Designing a minibinder for a Colwellia DUF4258 protein

The target is a DUF4258 domain-containing protein from Colwellia, possibly just one domain of it.

Target sequence: MYTNHALVRMQQRAISQSTIEALLEFGEIEFHRGCEVFSLRKSICKKLIKLKIISKSLFEKLNGTYVIMKGDLVITVGHRYRRFKRSRK

Starting binder: MLEKDIEQAEFYYDASEKAIKALEEKGEVIEVDLSSFPYNLSEYAEVKLKNIRKVVEYIDPSDKKSYLYMLKLLHRQFRVAILILKKELQ

Here is the predicted structure of the unmutated complex.
């Protein structure tokens, strides 16, 4: 189940439902402020590719992507890295 | 051995499945005894092992809705651990 915010972020960031499902299936979990953050480290994706559990094309979609859950509700999704980032102080 | 790791993961997968069914079908709380879980799986299942440890820290049988969610999360970690370990064995 998805919040409106999550649906907007999926469209804005071109993050598919299948990418989210893979993060929920294979991802590392962090419990943070009553929510669950799912993501995959590059090294874990490489192991999954070696074992032929995920494809290289799926890895490219998973790399740098995270999903935030509260129970069975998708709260938001996003990427940890941006192509252009303004300097901050 | 990988076969022993698979057998252990299957034991807890089955235990969590039974606890889920008892809660959904009968409203009965069955506590899964994770105190004996070895926390010593192969490196390929390491992420699932870390996830299992984190879920165990948050699991609370006194809150049925939360417990059901945490059992389902735990059940998924064991299922995927078995998948990973069986692939490594091949």
């Amino acid at each position: 189940m998805y919040t409106n915010h999550a649906l907007v972020r999926m469209q804005q960031r071109a993050i598919s439902q299948s990418t989210i499902e893979a993060l929920l299936e294979f991802g590392e979990i962090e419990f943070h402020r009553g929510c669950e953050v799912f993501s995959l480290r590059k090294s874990i994706c490489k192991k999954l590719i070696k074992l032929k559990i995920i494809s290289k094309s799926l890895f490219e979609k998973l790399n740098g992507t995270y999903v935030i859950m509260k129970g069975d509700l998708v709260i938001t999704v996003g990427h940890r890295y941006r192509r252009f980032k303004r300097s901050r102080k | 051995m990988l076969e022993k790791d698979i057998e252990q993961a299957e034991f807890y997968y089955d235990a969590s499945e039974k606890a889920i069914k008892a809660l959904e079908e009968k409203g009965e709380v069955i506590e899964v005894d994770l105190s004996s879980f070895p926390y010593n799986l192969s490196e390929y299942a390491e992420v699932k092992l870390k996830n299992i440890r984190k879920v165990v820290e948050y699991i609370d049988p006194s809150d049925k809705k939360s417990y059901l969610y945490m059992l389902k999360l735990l059940h998924r970690q064991f299922r995927v651990a078995i998948l990973i370990l069986k692939k490594e064995l091949q």

All structures and binding effects here are computed predictions, and none of these binders has been made or tested.

Problem: The starting binder is the first template, meaning the best design so far. What does the replacement M70W do in its helix 3?

Solution: It is predicted to be neutral, so the template stays. Tryptophan rests against target F31, as methionine does. Elsewhere, a new salt bridge from binder E46 to target K47 may offset lost contacts with target F31, L51 and I53.

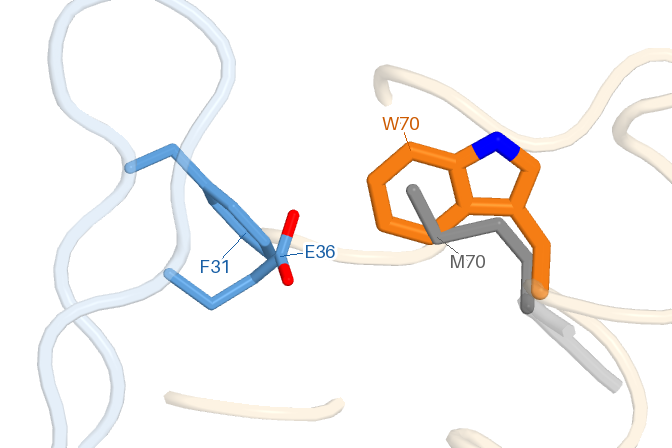
M70W beside target F31 and E36, with the old side chain gray, the new one orange and target residues blue. Each close-up shows one of several predicted models, with close polar atoms joined by dashes; some don't hold up in repeat predictions, and the text doesn't count them.

Problem: How does Q77S, in helix 3, compare with the template?

Solution: Predicted affinity is lower. Glutamine only grazes target I29, and the shorter serine has no lasting contact. Binder V55 also leaves target F31, so the cost may be partly indirect.

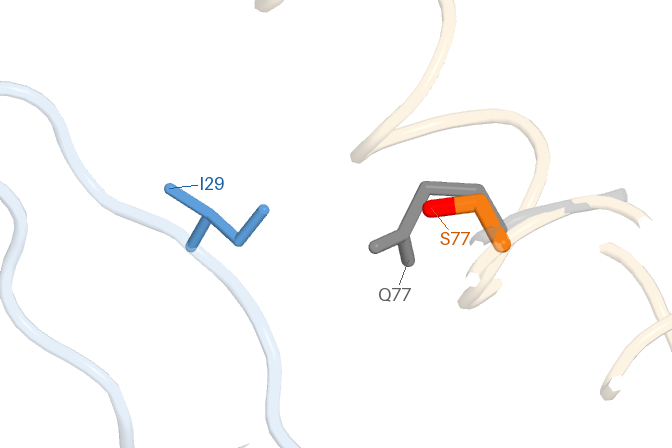
Q77S with target I29.

Problem: What follows from V80L, in helix 3?

Solution: The modelled interaction gets weaker. Both side chains lie against target E25 and F26, but binder K48 loses its hydrogen bond to the E25 backbone. The larger leucine may crowd this spot.

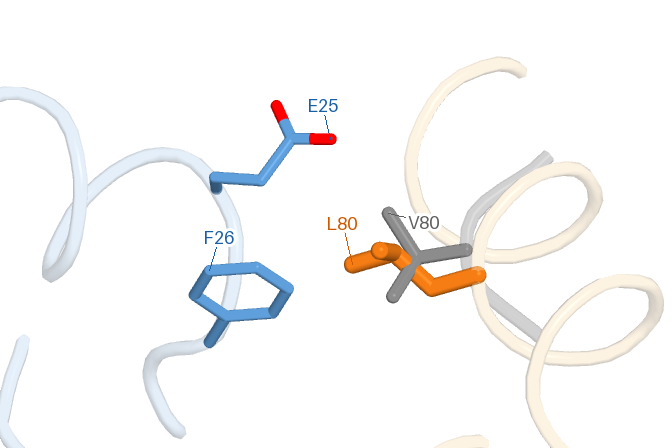
V80L with target E25 and F26.

Problem: What happens when helix 3 takes Y69F, L73M, R79A and K87E together?

Solution: The predicted loss is large, and the binder cannot be placed reliably. In the template, Y69 hydrogen-bonds to target E36, L73 nestles against target I29, F31 and F38, R79 pairs with target E25, and K87 touches target L51 and I53. Losing the hydroxyl and positive charges could matter, but no single replacement can be blamed.

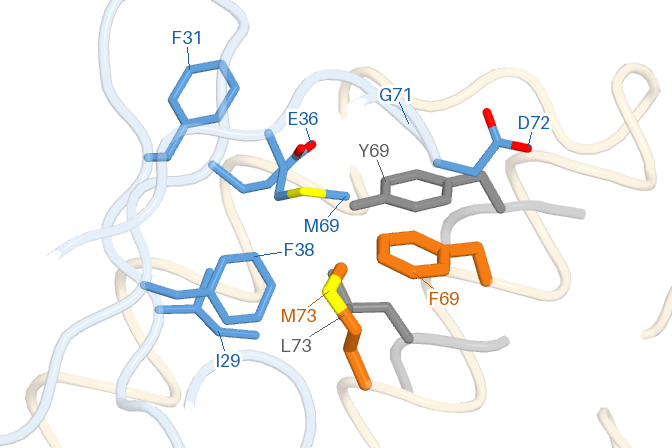
Y69F and L73M near target I29, F31, E36 and F38.

Problem: What is the effect of Y58H, in helix 2?

Solution: It is predicted to be beneficial, and this design becomes the template. The smaller histidine ring meets target F31 just as tyrosine does, so the contacts leave the gain unexplained.

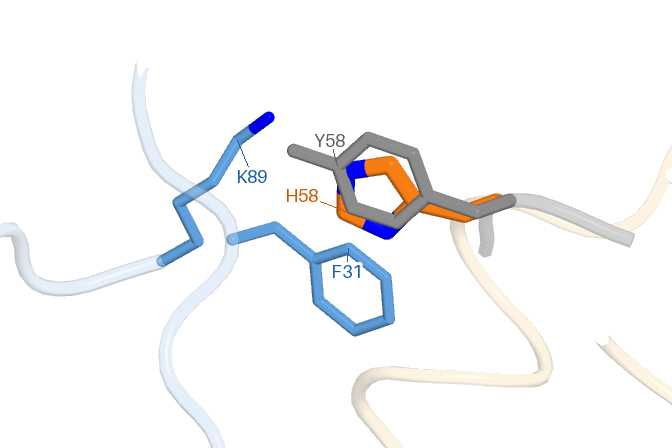
Y58H with target F31 and K89.

Problem: How does the template respond to Y44R, in helix 2?

Solution: A predicted loss follows. Tyrosine leans on target K47 and L51 and hydrogen-bonds to target K50, while arginine holds on to none of them. Those lysines plausibly repel its positive charge, and a new contact between binder L73 and target F38 does not compensate.

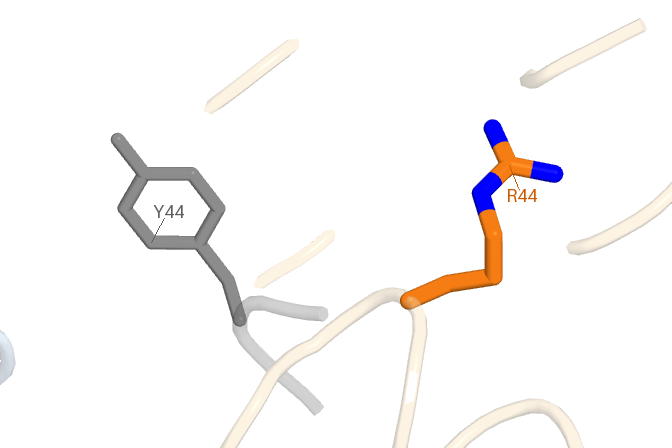
Y44R, with the old binder laid onto the new pose and no target residue close enough to draw.

Problem: What does Y69N, in helix 3, do?

Solution: Predicted affinity is higher, making this the new template. Asparagine keeps the hydrogen bond to target E36 while giving up the ring's packing against E36 and G71. Binder K72 also gains a salt bridge to target D72. A compact polar side chain appears sufficient here.

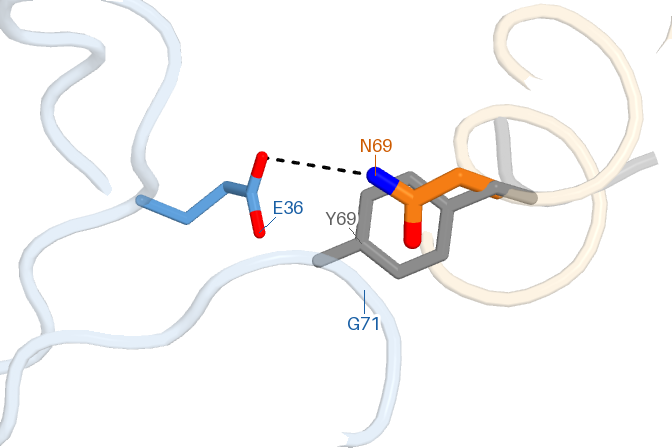
Y69N with target E36 and G71.

Problem: What comes of N51D in helix 2, combined with K72Y, R76Q and R79H in helix 3?

Solution: The modelled interaction gets much weaker. Binder N51 hydrogen-bonds to the backbone of target G27 and I29, whereas aspartate keeps only the I29 bond. Y72 and H79 give up the salt bridges to target D72 and E25, and Q76 bonds to the target backbone at E25 instead of L24. Making the binder more negative beside these acidic residues probably hurts, though the individual effects are unresolved.

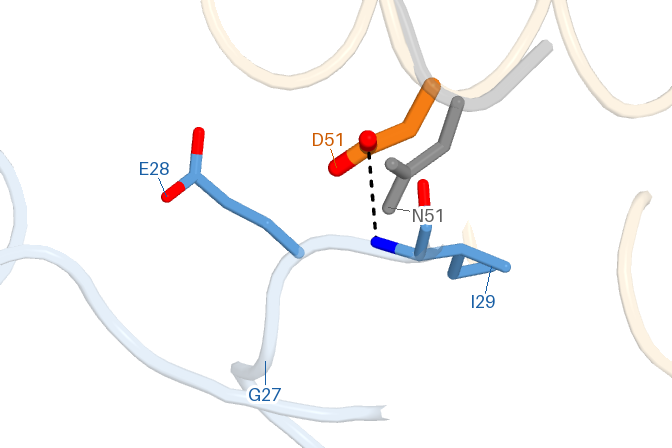
N51D with target G27, E28 and I29.

Problem: How does D5L, in helix 1, fare?

Solution: It is predicted to be strongly deleterious. Neither residue has a lasting contact with the target, so the interface offers no explanation. An effect on the binder's own fold is possible.

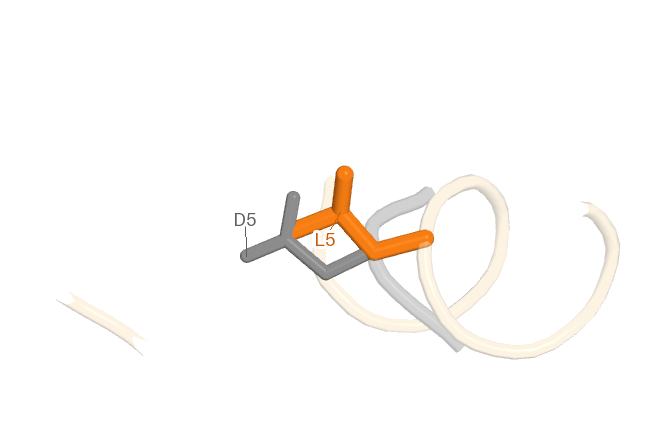
D5L, with no target residue close enough to draw.

Problem: What results from K54F, in helix 2?

Solution: Predicted affinity falls. Lysine forms a salt bridge with target E30, hydrogen-bonds to the I29 backbone and lies along F31. Phenylalanine touches target I29, F31 and E36 but can make neither polar bond, and binder V55 and M70 lose contact with F31. Nonpolar contact seems a poor substitute here.

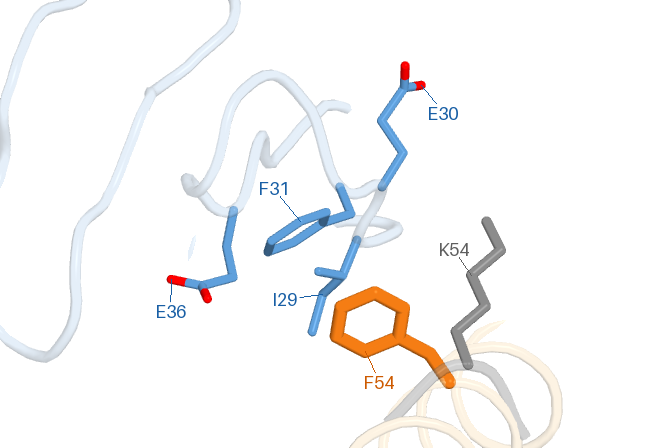
K54F with target I29, E30, F31 and E36.

Problem: What does R79V, in helix 3, change?

Solution: It brings a large predicted loss. Short, uncharged valine cannot keep arginine's salt bridge to target E25, and binder R76 loses its hydrogen bond to the target L24 backbone. Since this replacement comes alone, it suggests that the salt bridge is an anchor.

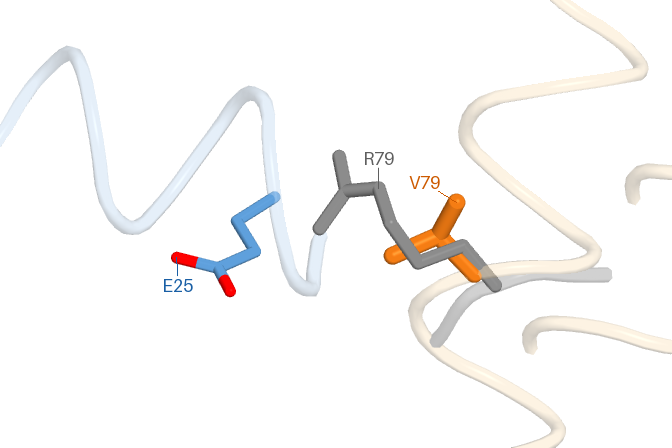
R79V with target E25.

Problem: How does K54D, in helix 2, compare with the template?

Solution: Predicted affinity is far lower. Aspartate loses lysine's bonds to target I29 and E30 and only brushes F31, while binder Y44 lets go of target K47 and L51. A short, negative side chain near E30 plausibly explains why this costs more than phenylalanine.

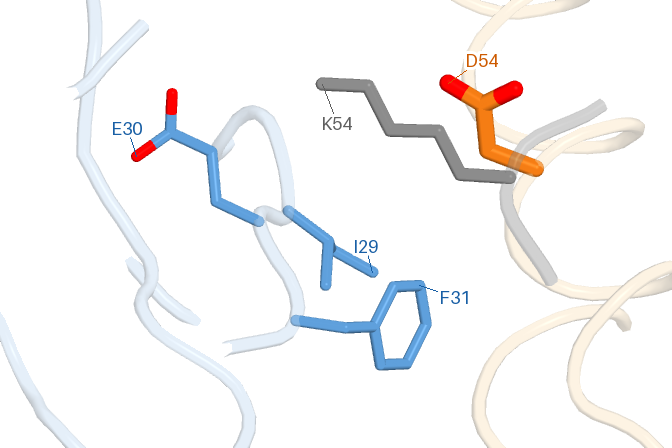
K54D with target I29, E30 and F31.

Problem: What is the joint effect of E43D and N51H in helix 2 with Q77N and E88L in helix 3?

Solution: The set is predicted to be strongly deleterious, and its placement on the target is uncertain. In the template, E43 and Q77 make only glancing contacts, E88 touches target L51, and N51 bonds to the target backbone at G27 and I29. Histidine may fit that site poorly, but this design cannot isolate its effect.

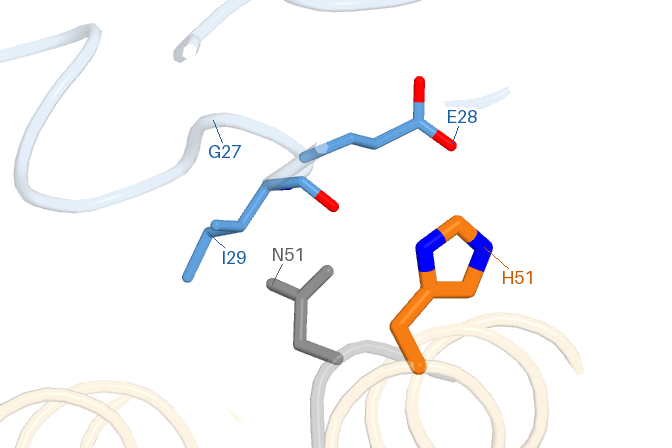
N51H with target G27, E28 and I29.

Problem: What happens with S42P in a loop, Y44E and K48Y in helix 2, and E88L in helix 3?

Solution: The modelled interaction gets stronger, and all these replacements enter the template. Y48 stays against target F26, with its backbone hydrogen bond moving from target E25 to F26. L88 offers target L51 a nonpolar partner, while P42, like serine, has no lasting target contact. E44 keeps contact with target L51 but not K47, which now forms a salt bridge with binder E43. Binder K50 no longer sits close to the like-charged target R41, though binder K72 loses its salt bridge. Better matching of charges and nonpolar surfaces may explain the gain, but the credit belongs to the set.

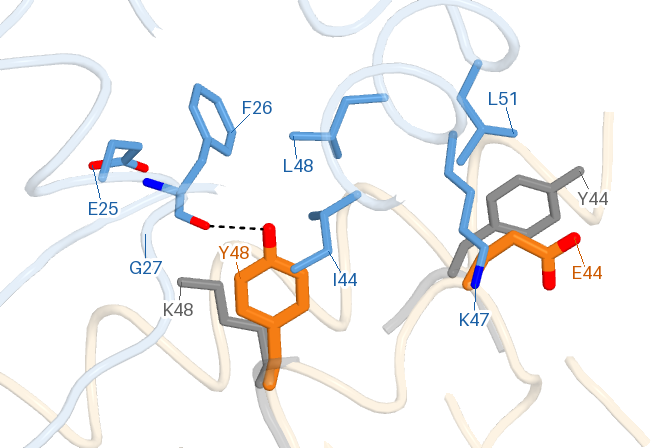
K48Y and Y44E near target E25, F26, K47 and L51.

Problem: What do L73E, R79E, K87R and L88V do together in helix 3?

Solution: The result is a predicted loss. E73 trades leucine's contact with target F38 for a position near the like-charged E36, and E79 loses the salt bridge to target E25. R87 adds hydrogen bonds to the target backbone at L51 and K52, and V88 still touches L51. The new negative charges probably outweigh those bonds.

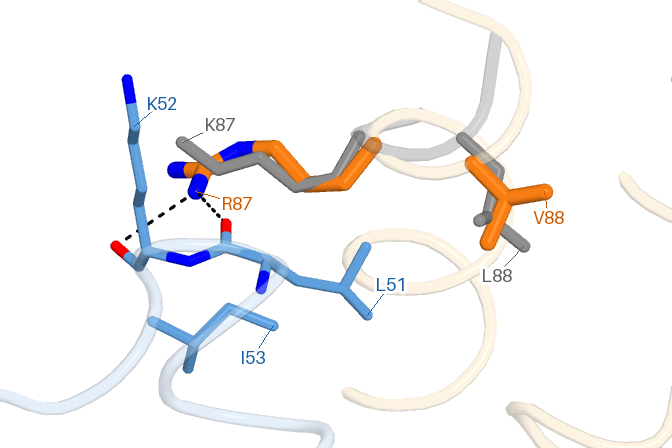
K87R and L88V with target L51, K52 and I53.

Problem: How does E43I in helix 2 fare alongside M70N, R79W and K87D in helix 3?

Solution: Predicted affinity drops sharply. I43 and W79 cannot form the salt bridges to target K47 and E25, although tryptophan still touches E25. N70 only skims target F31, and D87 reaches target L51 but no longer I53. Lost charge pairs and thinner packing probably both contribute.

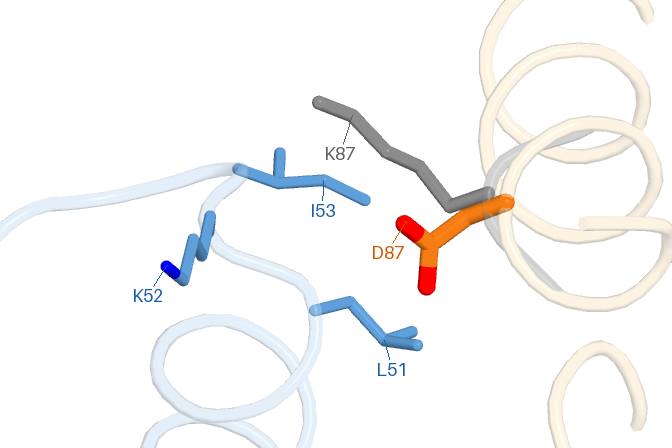
K87D with target L51, K52 and I53.

The best design overall carries S42P, Y44E, K48Y, Y58H, Y69N and E88L. Its predicted binding is far stronger than the starting binder's, and its interface is modelled with confidence.

Final binder: MLEKDIEQAEFYYDASEKAIKALEEKGEVIEVDLSSFPYNLPEEAEVYLKNIRKVVEHIDPSDKKSYLNMLKLLHRQFRVAILILKKLLQ

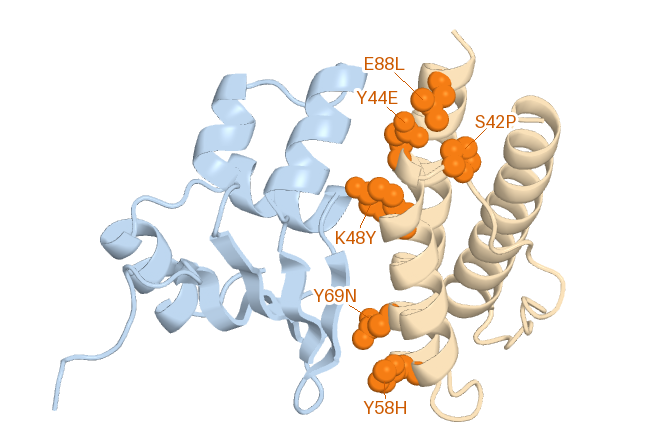
The final complex, with the target pale blue, the binder pale orange and side chains that differ from the start as orange spheres.

The predictions favor long, positive side chains opposite the target's glutamates, most clearly binder K54 at target E30 and binder R79 at target E25. Binder K50 likewise pairs with target E28, and binder E43 supplies a negative partner for target K47. Binder N51, K54, R76 and Y48 provide hydrogen bonds to the target backbone between L24 and I29.

The favored design also covers the target's nonpolar patches. Binder V55, H58 and M70 meet target F31, and binder L73 meets target F38. Binder Y48 and V80 lie against target F26, while binder L83, I84, K87 and L88 cover target L51 and I53.

Extra bulk is not reliably rewarded, since the predictions prefer histidine to tyrosine at binder position 58, asparagine to tyrosine at 69 and valine to leucine at 80. They argue against giving up K54 or R79, placing arginine at 44, shortening Q77 to serine or turning D5 into leucine. Less certainly, because these changes come only in groups, they discourage replacing N51 or putting acidic side chains at 73 and 87.